# Reading a nanobody's interface with a DUF5783 family protein

The starting design is a 118-residue nanobody that sits against a DUF5783 family protein from Halomicroarcula laminariae, using all three CDR loops and part of its framework.

Target sequence: MTDFDPEQFEDKYANYFPQLQKAYQQAFEVMNDRYDSELVHAIDQQILNESEPFYDDDQGFYVELPESPVDRLTAIIVDDEKLSTVLEEYVGQIETELHDIFGVER

Starting nanobody: QVQLVESGGGLVQPGGSLRLSCAASGFILSKFAMNWYRQVPGQGLEWVTSILIKGRTNYADSVKGRFTVSRDNPKSTVSLQMNSLKPEDTGVYYCMAVRLSAGSFDHWGQGTQVTVSS

In silico complex, binder last:
């Protein structure tokens, strides 16, 4: 279930889709408990829905965000500095969940 | 209503070419990674190619150099150019859209038949 092969991650949606879904869902639950639910939903729906997870042997799992991610949030009004902070934490949480689910050391 | 509709399949001789099209409606194509799969009779689904949200492409070894995937986000279409076709490429080709989020989901088309035969 958690055996990870970096070559198979090149076709991550065919090989690892359930694990990717689980990582995003678990990170959402952590963030939704920590921050305002409307903010976390907006980040998920307006920024993270255009994100992509990757793996690198040196770096481990990382998540690429779309261009100008702060500008994509329109569902609520929030200070840009707060949004950037929460977004960084959320991305970090997704990366943590990926490492945990795949059994890869950080 | 979310739909993916493949077209462009048909009968072609070995060495020939076909261009498949996948038309999306009911969702914003640019937010999805797009994939092509094929089903060969008597076998499971085989991944053929992906084109990611930012336009990066990956190909199965069996089609690399012969197939080219592209996306046209304003027209809500993905295309698969298939050159130098072989009998082994025969199958039903499916377009699939996928997105990750807290409510991640995938959508599949109904498929289009490609037959490569003398």
């Amino acid at each position: 279930m958690t055996d990870f092969d970096p070559e198979q991650f090149e076709d991550k949606y065919a090989n690892y889709f359930p694990q990717l879904q689980k990582a995003y869902q678990q990170a959402f639950e952590v963030m939704n408990d920590r921050y305002d639910s409307e903010l976390v939903h907006a980040i998920d729906q307006q920024i993270l829905n255009e994100s992509e997870p990757f793996y690198d042997d040196d770096q481990g799992f990382y998540v690429e965000l779309p261009e100008s991610p702060v500008d994509r949030l329109t569902a609520i009004i929030v200070d840009d500095e707060k949004l950037s902070t929460v977004l960084e934490e959320y991305v970090g949480q997704i990366e943590t969940e990926l490492h945990d689910i795949f059994g890869v050391e950080r | 209503q979310v739909q993916l509709v493949e077209s462009g399949g048909g009968l072609v001789q070995p060495g020939g070419s076909l261009r498949l099209s996948c038309a999306a409606s009911g969702f914003i194509l640019s937010k999805f990674a797009m994939n092509w799969y094929r089903q060969v009779p008597g076998q499971g689904l085989e991944w053929v190619t992906s084109i990611l949200i930012k336009g990066r492409t990956n190909y199965a070894d069996s089609v690399k150099g012969r197939f080219t995937v592209s996306r046209d986000n304003p027209k809500s279409t993905v295309s698969l150019q298939m050159n130098s076709l072989k009998p082994e490429d025969t199958g039903v080709y499916y377009c699939m859209a996928v997105r990750l989020s807290a409510g991640s989901f995938d959508h599949w088309g109904q498929g289009t038949q490609v037959t490569v035969s003398s």

Numbering runs sequentially along each chain and follows no antibody scheme. The binder's CDR3 lies against the target's helices, among residues such as Tyr13, Phe17, Tyr24 and Asn49. CDR2 meets the strand residues Glu52, Phe54 and Glu64, while CDR1 reaches Tyr13 and Glu50. In the framework, Tyr37 and Trp47 touch the target's Ala14 and Asp11, respectively.

Every structure and every shift in binding here comes from calculation, not experiment. Each trial edits the binder in the best design so far and is compared with that design.

## Trial 1: Ala33 to Gly, Leu52 to Trp, Leu100 to Phe

Ala33 touches target Tyr13, and Leu52 rests on target Glu52 and Phe54. Leu100 sits in a pocket formed by the target's Tyr13, Phe17, Leu20, Tyr24 and Pro53. What follows from trimming the alanine and making both leucines aromatic?

Result: A large predicted loss, with no reliable placement of the binder. The rings may crowd their sites, but no single edit can be blamed.

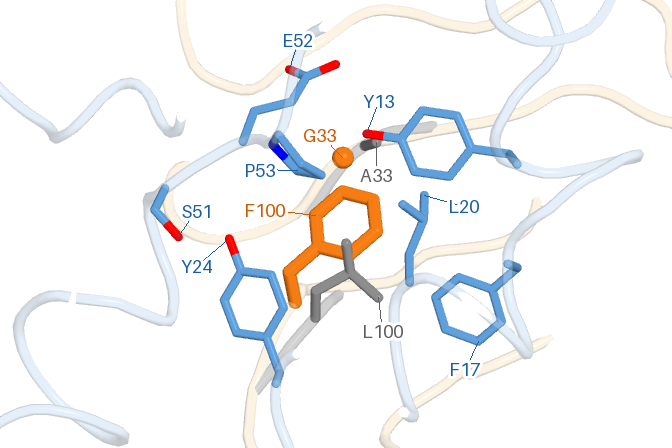
Leu100 to Phe and Ala33 to Gly near target Tyr13, Phe17 and Tyr24, with old side chains gray, new ones orange and target residues blue. Dashes in these pictures mark polar contacts in a single prediction; the discussion ignores those that don't recur across predictions.

## Trial 2: Ser50 to Phe, Asn58 to Thr

In CDR2, Ser50 grazes target Asp11, and Asn58 hydrogen-bonds to the backbone of target Glu10. How do a ring and a shorter polar side chain fare here?

Result: The pair is strongly disfavored by the calculation, and the pose becomes uncertain. Phenylalanine may lack room, or threonine may fall short of the backbone.

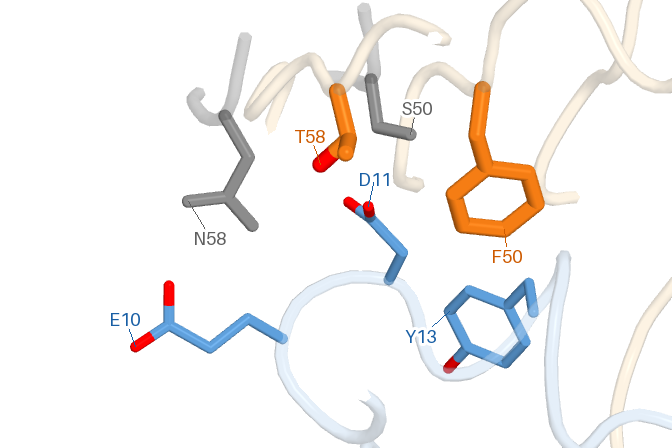
Ser50 to Phe and Asn58 to Thr beside target Glu10, Asp11 and Tyr13.

## Trial 3: Leu100 to Asp, Ser101 to Asn

Leu100 occupies the pocket, and its neighbor Ser101 leans on target Asn49. What does a more polar CDR3 tip do?

Result: Predicted affinity decreases sharply, and no dependable pose emerges. Burying a charge among hydrophobic side chains is a likely cost, though the asparagine is not tested separately.

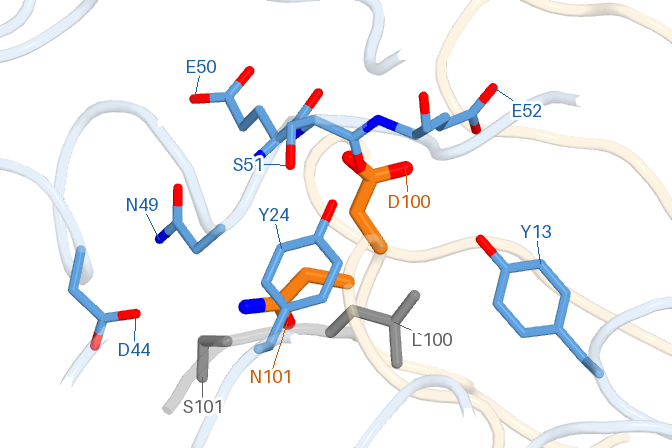
Leu100 to Asp and Ser101 to Asn, laid onto the earlier design's pose near target Tyr13, Tyr24 and Asn49.

## Trial 4: Ile28 to Thr, Arg56 to Lys, Ser101 to Gly

Ile28 in CDR1 has no steady target partner, and Ser101 touches target Asn49. Arg56 lies on target Phe54 and forms a salt bridge with target Glu64. How does the design respond to three smaller side chains?

Result: It ranks lower. Thr28 and Lys56 make no lasting contact, Gly101 only brushes target Tyr24, Gln25 and Asp44, and binder Leu52 leaves Phe54. Lysine keeps the charge but lacks arginine's flat end, which may matter beside a ring.

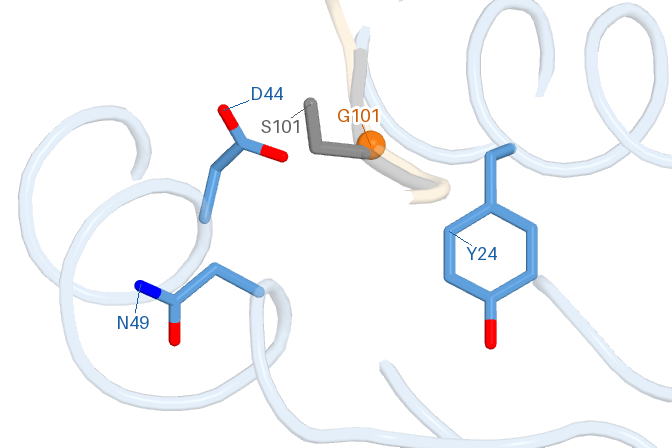
Ser101 to Gly near target Tyr24, Asp44 and Asn49.

## Trial 5: Ile53 to Ser

Ile53 in CDR2 contacts target Glu50 and Glu52, and its backbone hydrogen-bonds to the latter. What does a small polar residue make of these acidic neighbors?

Result: The edit brings a predicted loss. Ser53 holds no steady contact, binder Leu52 loses target Phe54, and Lys54 loses its hydrogen bond to the backbone of target Leu65, although Asp106 now touches target Phe17. Isoleucine's bulk probably helps seat the whole loop.

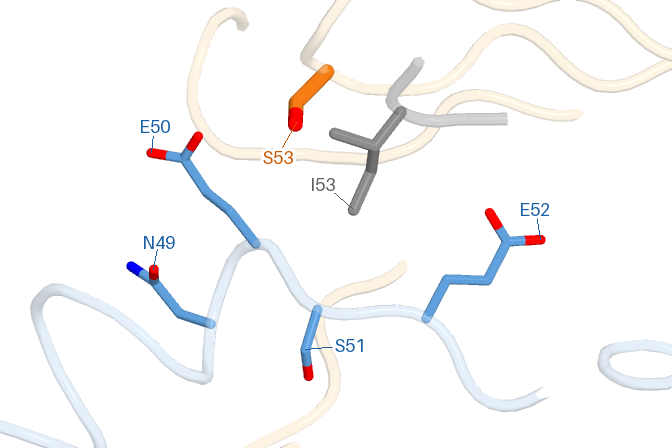
Ile53 to Ser beside target Glu50, Ser51 and Glu52.

## Trial 6: Leu100 to Trp

Leu100 touches three aromatic target residues: Tyr13, Phe17 and Tyr24. How does tryptophan suit that company?

Result: The design ranks far lower and cannot be placed with confidence. With only one edit made, the loss belongs to this position, where the double ring is probably too bulky.

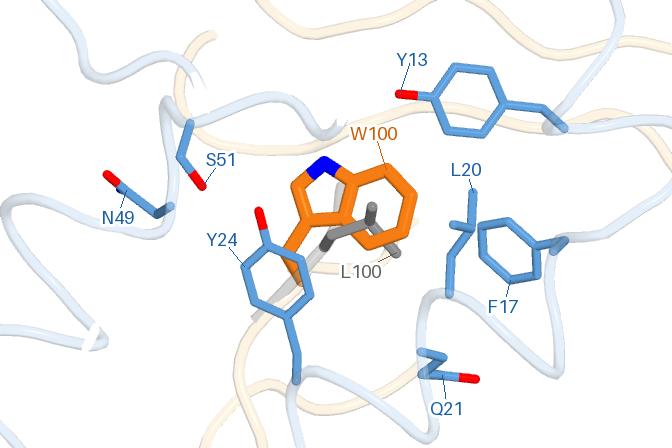
Leu100 to Trp among target Tyr13, Phe17, Leu20 and Tyr24.

## Trial 7: Leu100 to Tyr

Leu100 also meets the target's nonpolar Leu20 and Pro53. What about a single ring carrying a hydroxyl?

Result: Predicted affinity decreases steeply, leaving the pose unresolved. Tyrosine is longer and more rigid than leucine, and its hydroxyl may find no partner in the pocket.

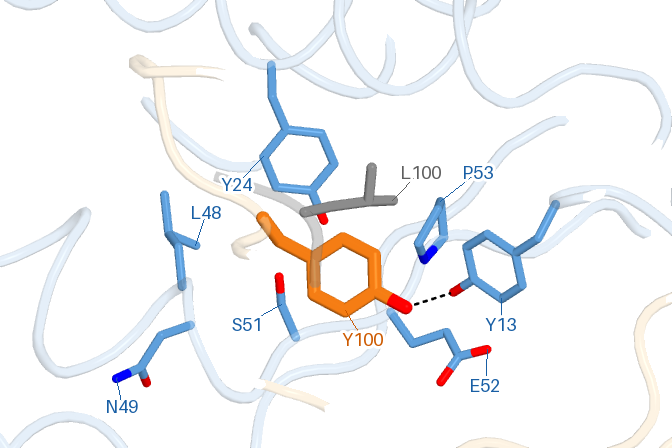
Leu100 to Tyr near target Tyr13, Tyr24 and Pro53.

## Trial 8: Leu100 to Gly

Glycine removes the side chain with which Leu100 touches the pocket walls. How does the extra room and flexibility play out?

Result: The predicted loss is large, with no trustworthy pose. Glycine cannot crowd anything, so the pocket apparently needs filling, and the loop may also become too loose.

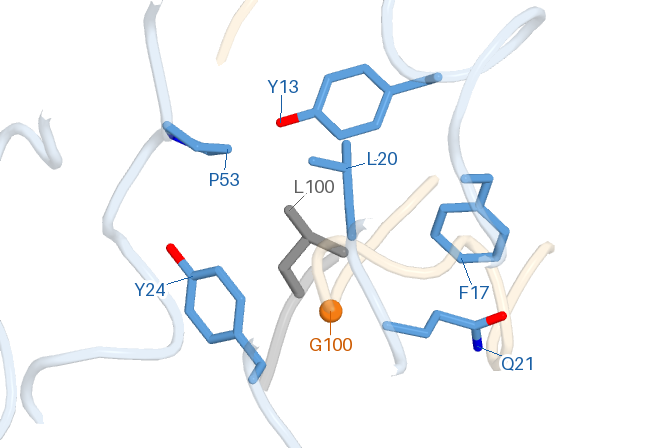
Leu100 to Gly, laid onto the earlier design's pose among target Tyr13, Phe17 and Tyr24.

## Trial 9: Arg99 to Gln

Arg99 in CDR3 rests against target Asn49. What comes of exchanging its positive charge for a neutral amide?

Result: A predicted gain makes this the best design so far, and Gln99 is carried forward. It still touches Asn49 and adds a hydrogen bond to that residue's backbone, while binder Tyr37 gains one to the backbone of target Ala14. Arginine had no salt bridge to lose, and the shorter amide seems better placed for bonding.

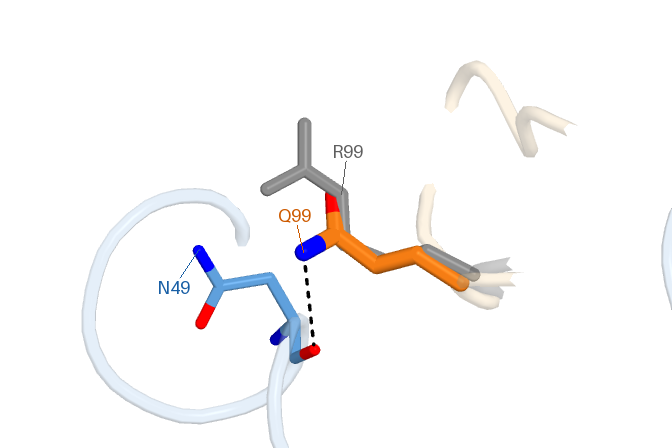
Arg99 to Gln beside target Asn49.

## Trial 10: Arg56 to Lys, Leu100 to Tyr, Ala102 to Pro

Arg56 lies on target Phe54, and Leu100 fills the pocket. Ala102 touches target Phe28 and hydrogen-bonds through its backbone to target Asp44. How do these three edits combine with Gln99?

Result: The calculation strongly disfavors them and settles on no pose. Tyr100 alone caused a large predicted loss earlier and could explain this one. Proline also lacks the backbone NH that would donate a bond to Asp44.

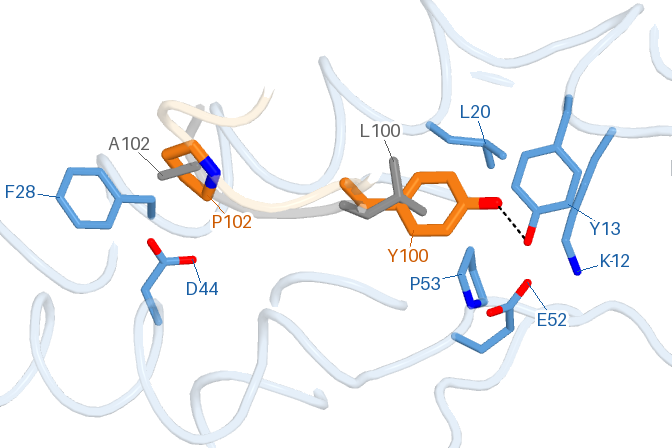
Leu100 to Tyr and Ala102 to Pro near target Tyr13, Leu20, Phe28 and Asp44.

## Trial 11: Lys54 to Gly, Leu100 to Phe, Ser104 to Arg

Lys54 touches target Glu64 and Pro66 and bonds to the backbone of target Leu65. Leu100 sits in the pocket, with Ser104 nearby against target Phe17 and Gln21. What happens when CDR2 sheds bulk and CDR3 takes it on?

Result: The design ranks far lower. Phe100 keeps the pocket contacts and adds target Glu52, but Gly54 has no steady partner and Arg104 retains only Gln21.

Binder Lys31 gains a salt bridge with target Glu50, and Leu52 reaches target Tyr13. Meanwhile, Trp47 loses its hydrogen bond to target Asp11, and Ile53 leaves target Glu52. A ring can thus enter the pocket in the model, though perhaps by shifting the binder.

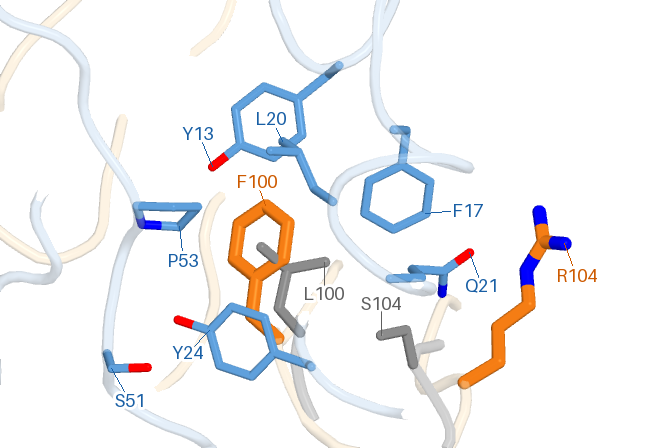
Leu100 to Phe and Ser104 to Arg near target Tyr13, Phe17, Gln21 and Tyr24.

## Trial 12: Ser104 to Asp, Asp106 to Glu

Both CDR3 residues touch target Phe17, and Ser104 also meets target Gln21. What is the effect of adding one acid and lengthening another?

Result: Predicted affinity decreases greatly, and the binder's position is left in doubt. Two carboxylates probably make poor neighbors for a phenyl ring on an already acidic target.

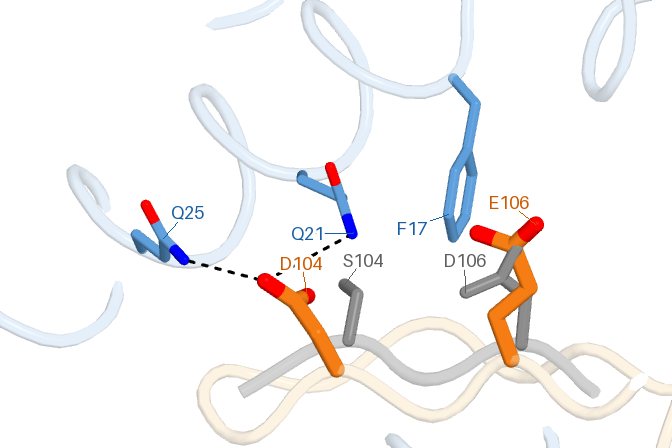
Ser104 to Asp and Asp106 to Glu near target Phe17, Gln21 and Gln25.

## Trial 13: Lys31 to Ala, Arg56 to Gln

Lys31 in CDR1 touches target Glu50, and Arg56 lies on target Phe54. How does the design fare without these two positive charges?

Result: It is disfavored by the calculation. Ala31 still reaches Glu50, but Gln56 only skims Phe54. Weaker contact with that ring, or less attraction to the acidic surface, could account for it.

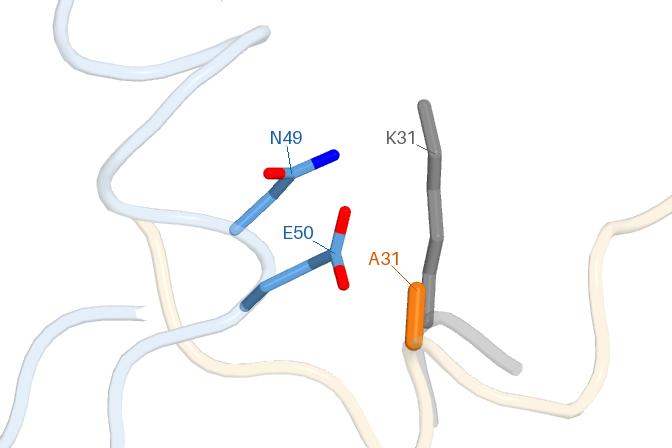
Lys31 to Ala beside target Asn49 and Glu50.

## Trial 14: Ala33 to Ser, Asp106 to Val

Ala33 touches target Tyr13, and Asp106 touches target Phe17. What if the first becomes polar and the second nonpolar?

Result: Predicted affinity increases, and both edits join the best design so far. Ser33 hydrogen-bonds to target Glu52, which binder Ile53 no longer lies against, and Val106 rests on Phe17. A hydroxyl suits a carboxylate and valine suits a ring, so either edit or both may contribute.

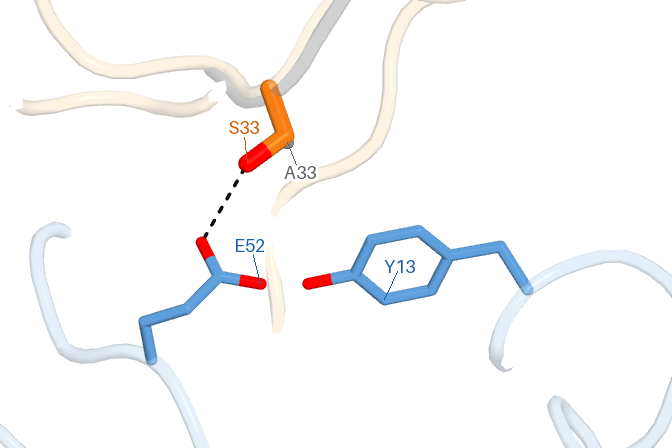
Ala33 to Ser beside target Tyr13 and Glu52.

## Trial 15: Ser104 to Pro

Ser104 sits against target Phe17 and Gln21. How does stiffening CDR3 at this point affect the design?

Result: It ranks lower, although Pro104 touches the same two residues. The contacts do not explain the loss; a constrained backbone is one possibility.

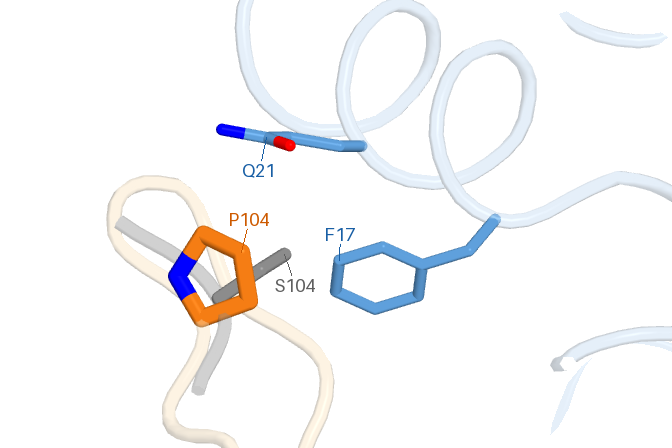
Ser104 to Pro beside target Phe17 and Gln21.

## Trial 16: Ala102 to Ser, Gly103 to Gln, Phe105 to Gln

Ala102 touches target Phe28 and bonds through its backbone to target Asp44. Gly103 just brushes target Gln21, and Phe105 has no steady partner. What do three polar replacements bring?

Result: The set is favored by the calculation and is carried forward as the best design so far. Ser102 keeps alanine's contacts and adds a side-chain hydrogen bond to Asp44, while neither glutamine engages the target steadily. The new bond is a plausible reason, but the glutamines could also influence the loop's shape.

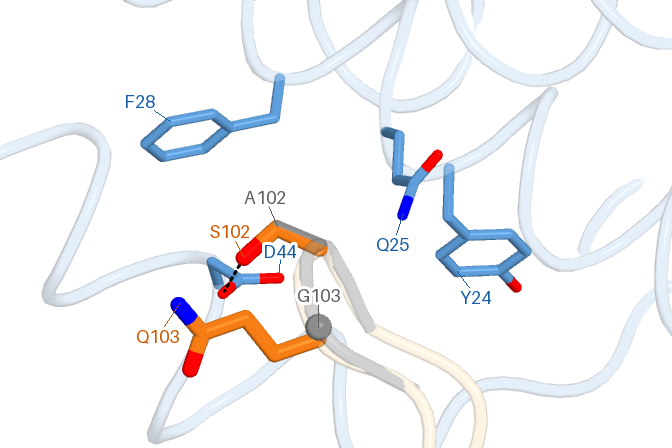
Ala102 to Ser and Gly103 to Gln near target Gln25, Phe28 and Asp44.

## Trial 17: Leu52 to Val, Lys54 to Arg, Leu100 to Val

Leu52 rests on target Glu52 and Phe54, and Leu100 fills the pocket. Lys54 touches target Pro66 and bonds to the backbone of target Leu65. Where do these conservative swaps lead?

Result: They give a predicted loss. Val52 keeps its partners. Arg54 retains the backbone bond, trades Pro66 for target Glu64 and forms a salt bridge with target Glu67. However, Val100 no longer reaches target Tyr13 or Leu20, and binder Tyr37 loses its bond to target Ala14. An underfilled pocket may outweigh the new salt bridge.

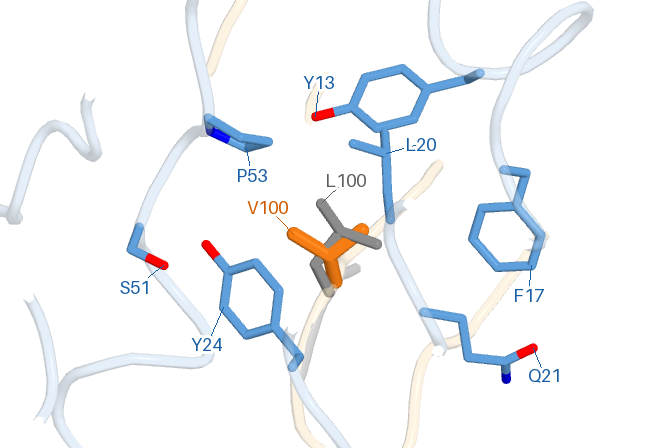
Leu100 to Val among target Tyr13, Phe17, Leu20 and Tyr24.

## Trial 18: Ser101 to Tyr

Ser101 leans on target Asn49. What does a much larger side chain do there?

Result: Predicted affinity decreases, even though Tyr101 keeps Asn49 and also reaches target Asp44. The contacts offer no clear explanation, though the ring may keep water from these polar groups.

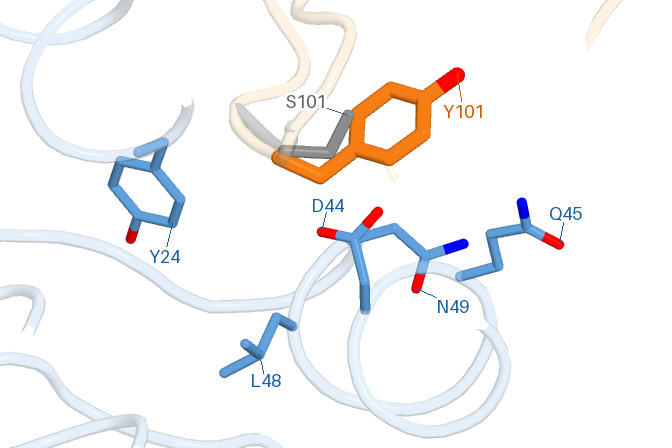
Ser101 to Tyr near target Asp44, Leu48 and Asn49.

## Trial 19: Leu52 to Ile, Ile53 to Thr

Leu52 lies on target Glu52 and Phe54, and Ile53 touches target Glu50. How do an isomer and a hydroxyl-bearing residue compare?

Result: The pair ranks lower. Ile52 keeps both partners and Thr53 hydrogen-bonds to the backbone of Glu50, but binder Ser33 loses a contact with target Tyr13. As with serine earlier, a polar group at 53 may not make up for isoleucine's bulk.

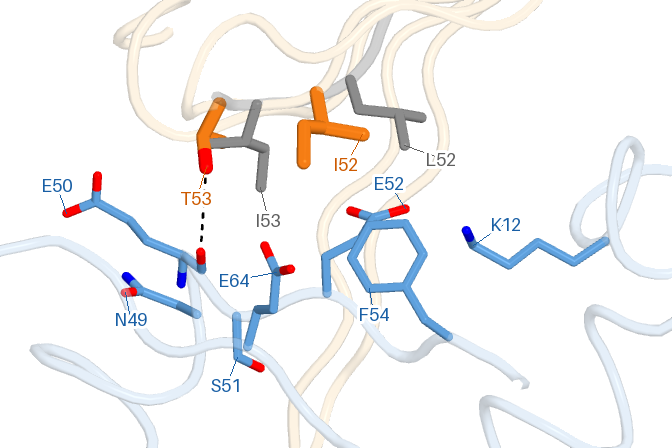
Leu52 to Ile and Ile53 to Thr near target Glu50, Glu52 and Phe54.

## The final design

The best design overall comes from trial 16. It carries Ala33 to Ser, Arg99 to Gln, Ala102 to Ser, Gly103 to Gln, Phe105 to Gln and Asp106 to Val. It shows a large predicted gain over the start, and its interface is modelled with confidence.

Final nanobody: QVQLVESGGGLVQPGGSLRLSCAASGFILSKFSMNWYRQVPGQGLEWVTSILIKGRTNYADSVKGRFTVSRDNPKSTVSLQMNSLKPEDTGVYYCMAVQLSSQSQVHWGQGTQVTVSS

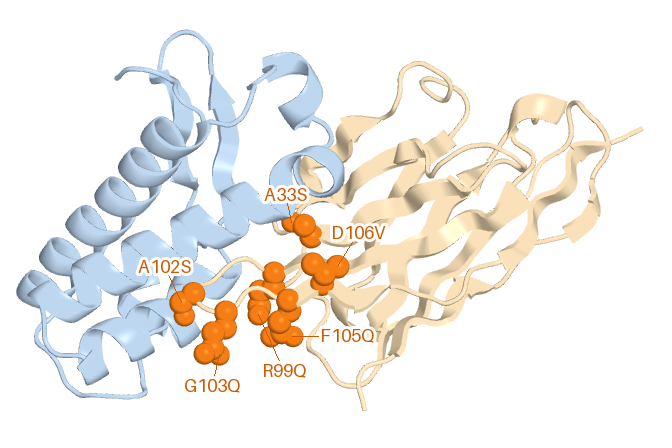
The whole final complex, with the target pale blue, the binder pale orange and side chains that differ from the start as orange spheres.

## What this target wants from a binder

The predictions favor leucine at binder position 100, filling the pocket of target Tyr13, Phe17, Leu20, Tyr24 and Pro53. Every design with a larger, smaller or charged residue there ranks lower. Beside it, Val98 and Val106 give target Phe17 nonpolar company.

Around that core, the predictions favor neutral hydrogen-bonding groups: Gln99 for the backbone of target Asn49, Ser33 for target Glu52 and Ser102 for target Asp44. Of these, only Gln99 is tested alone. Small serines are preferred at 101 and 104.

Along the target's strands, the preferred CDR2 keeps hydrophobic Leu52 and Ile53, with Lys54 reaching the backbone of target Leu65 and Arg56 meeting target Phe54 and Glu64. The evidence is most direct for Ile53, since the others change only alongside further edits.

The calculations argue against rings at 100 or 101, an emptied pocket, small polar residues at 53, proline at 104 and, less directly, added acid near target Phe17. An extra contact counts for little in these predictions unless the rest of the interface still fits.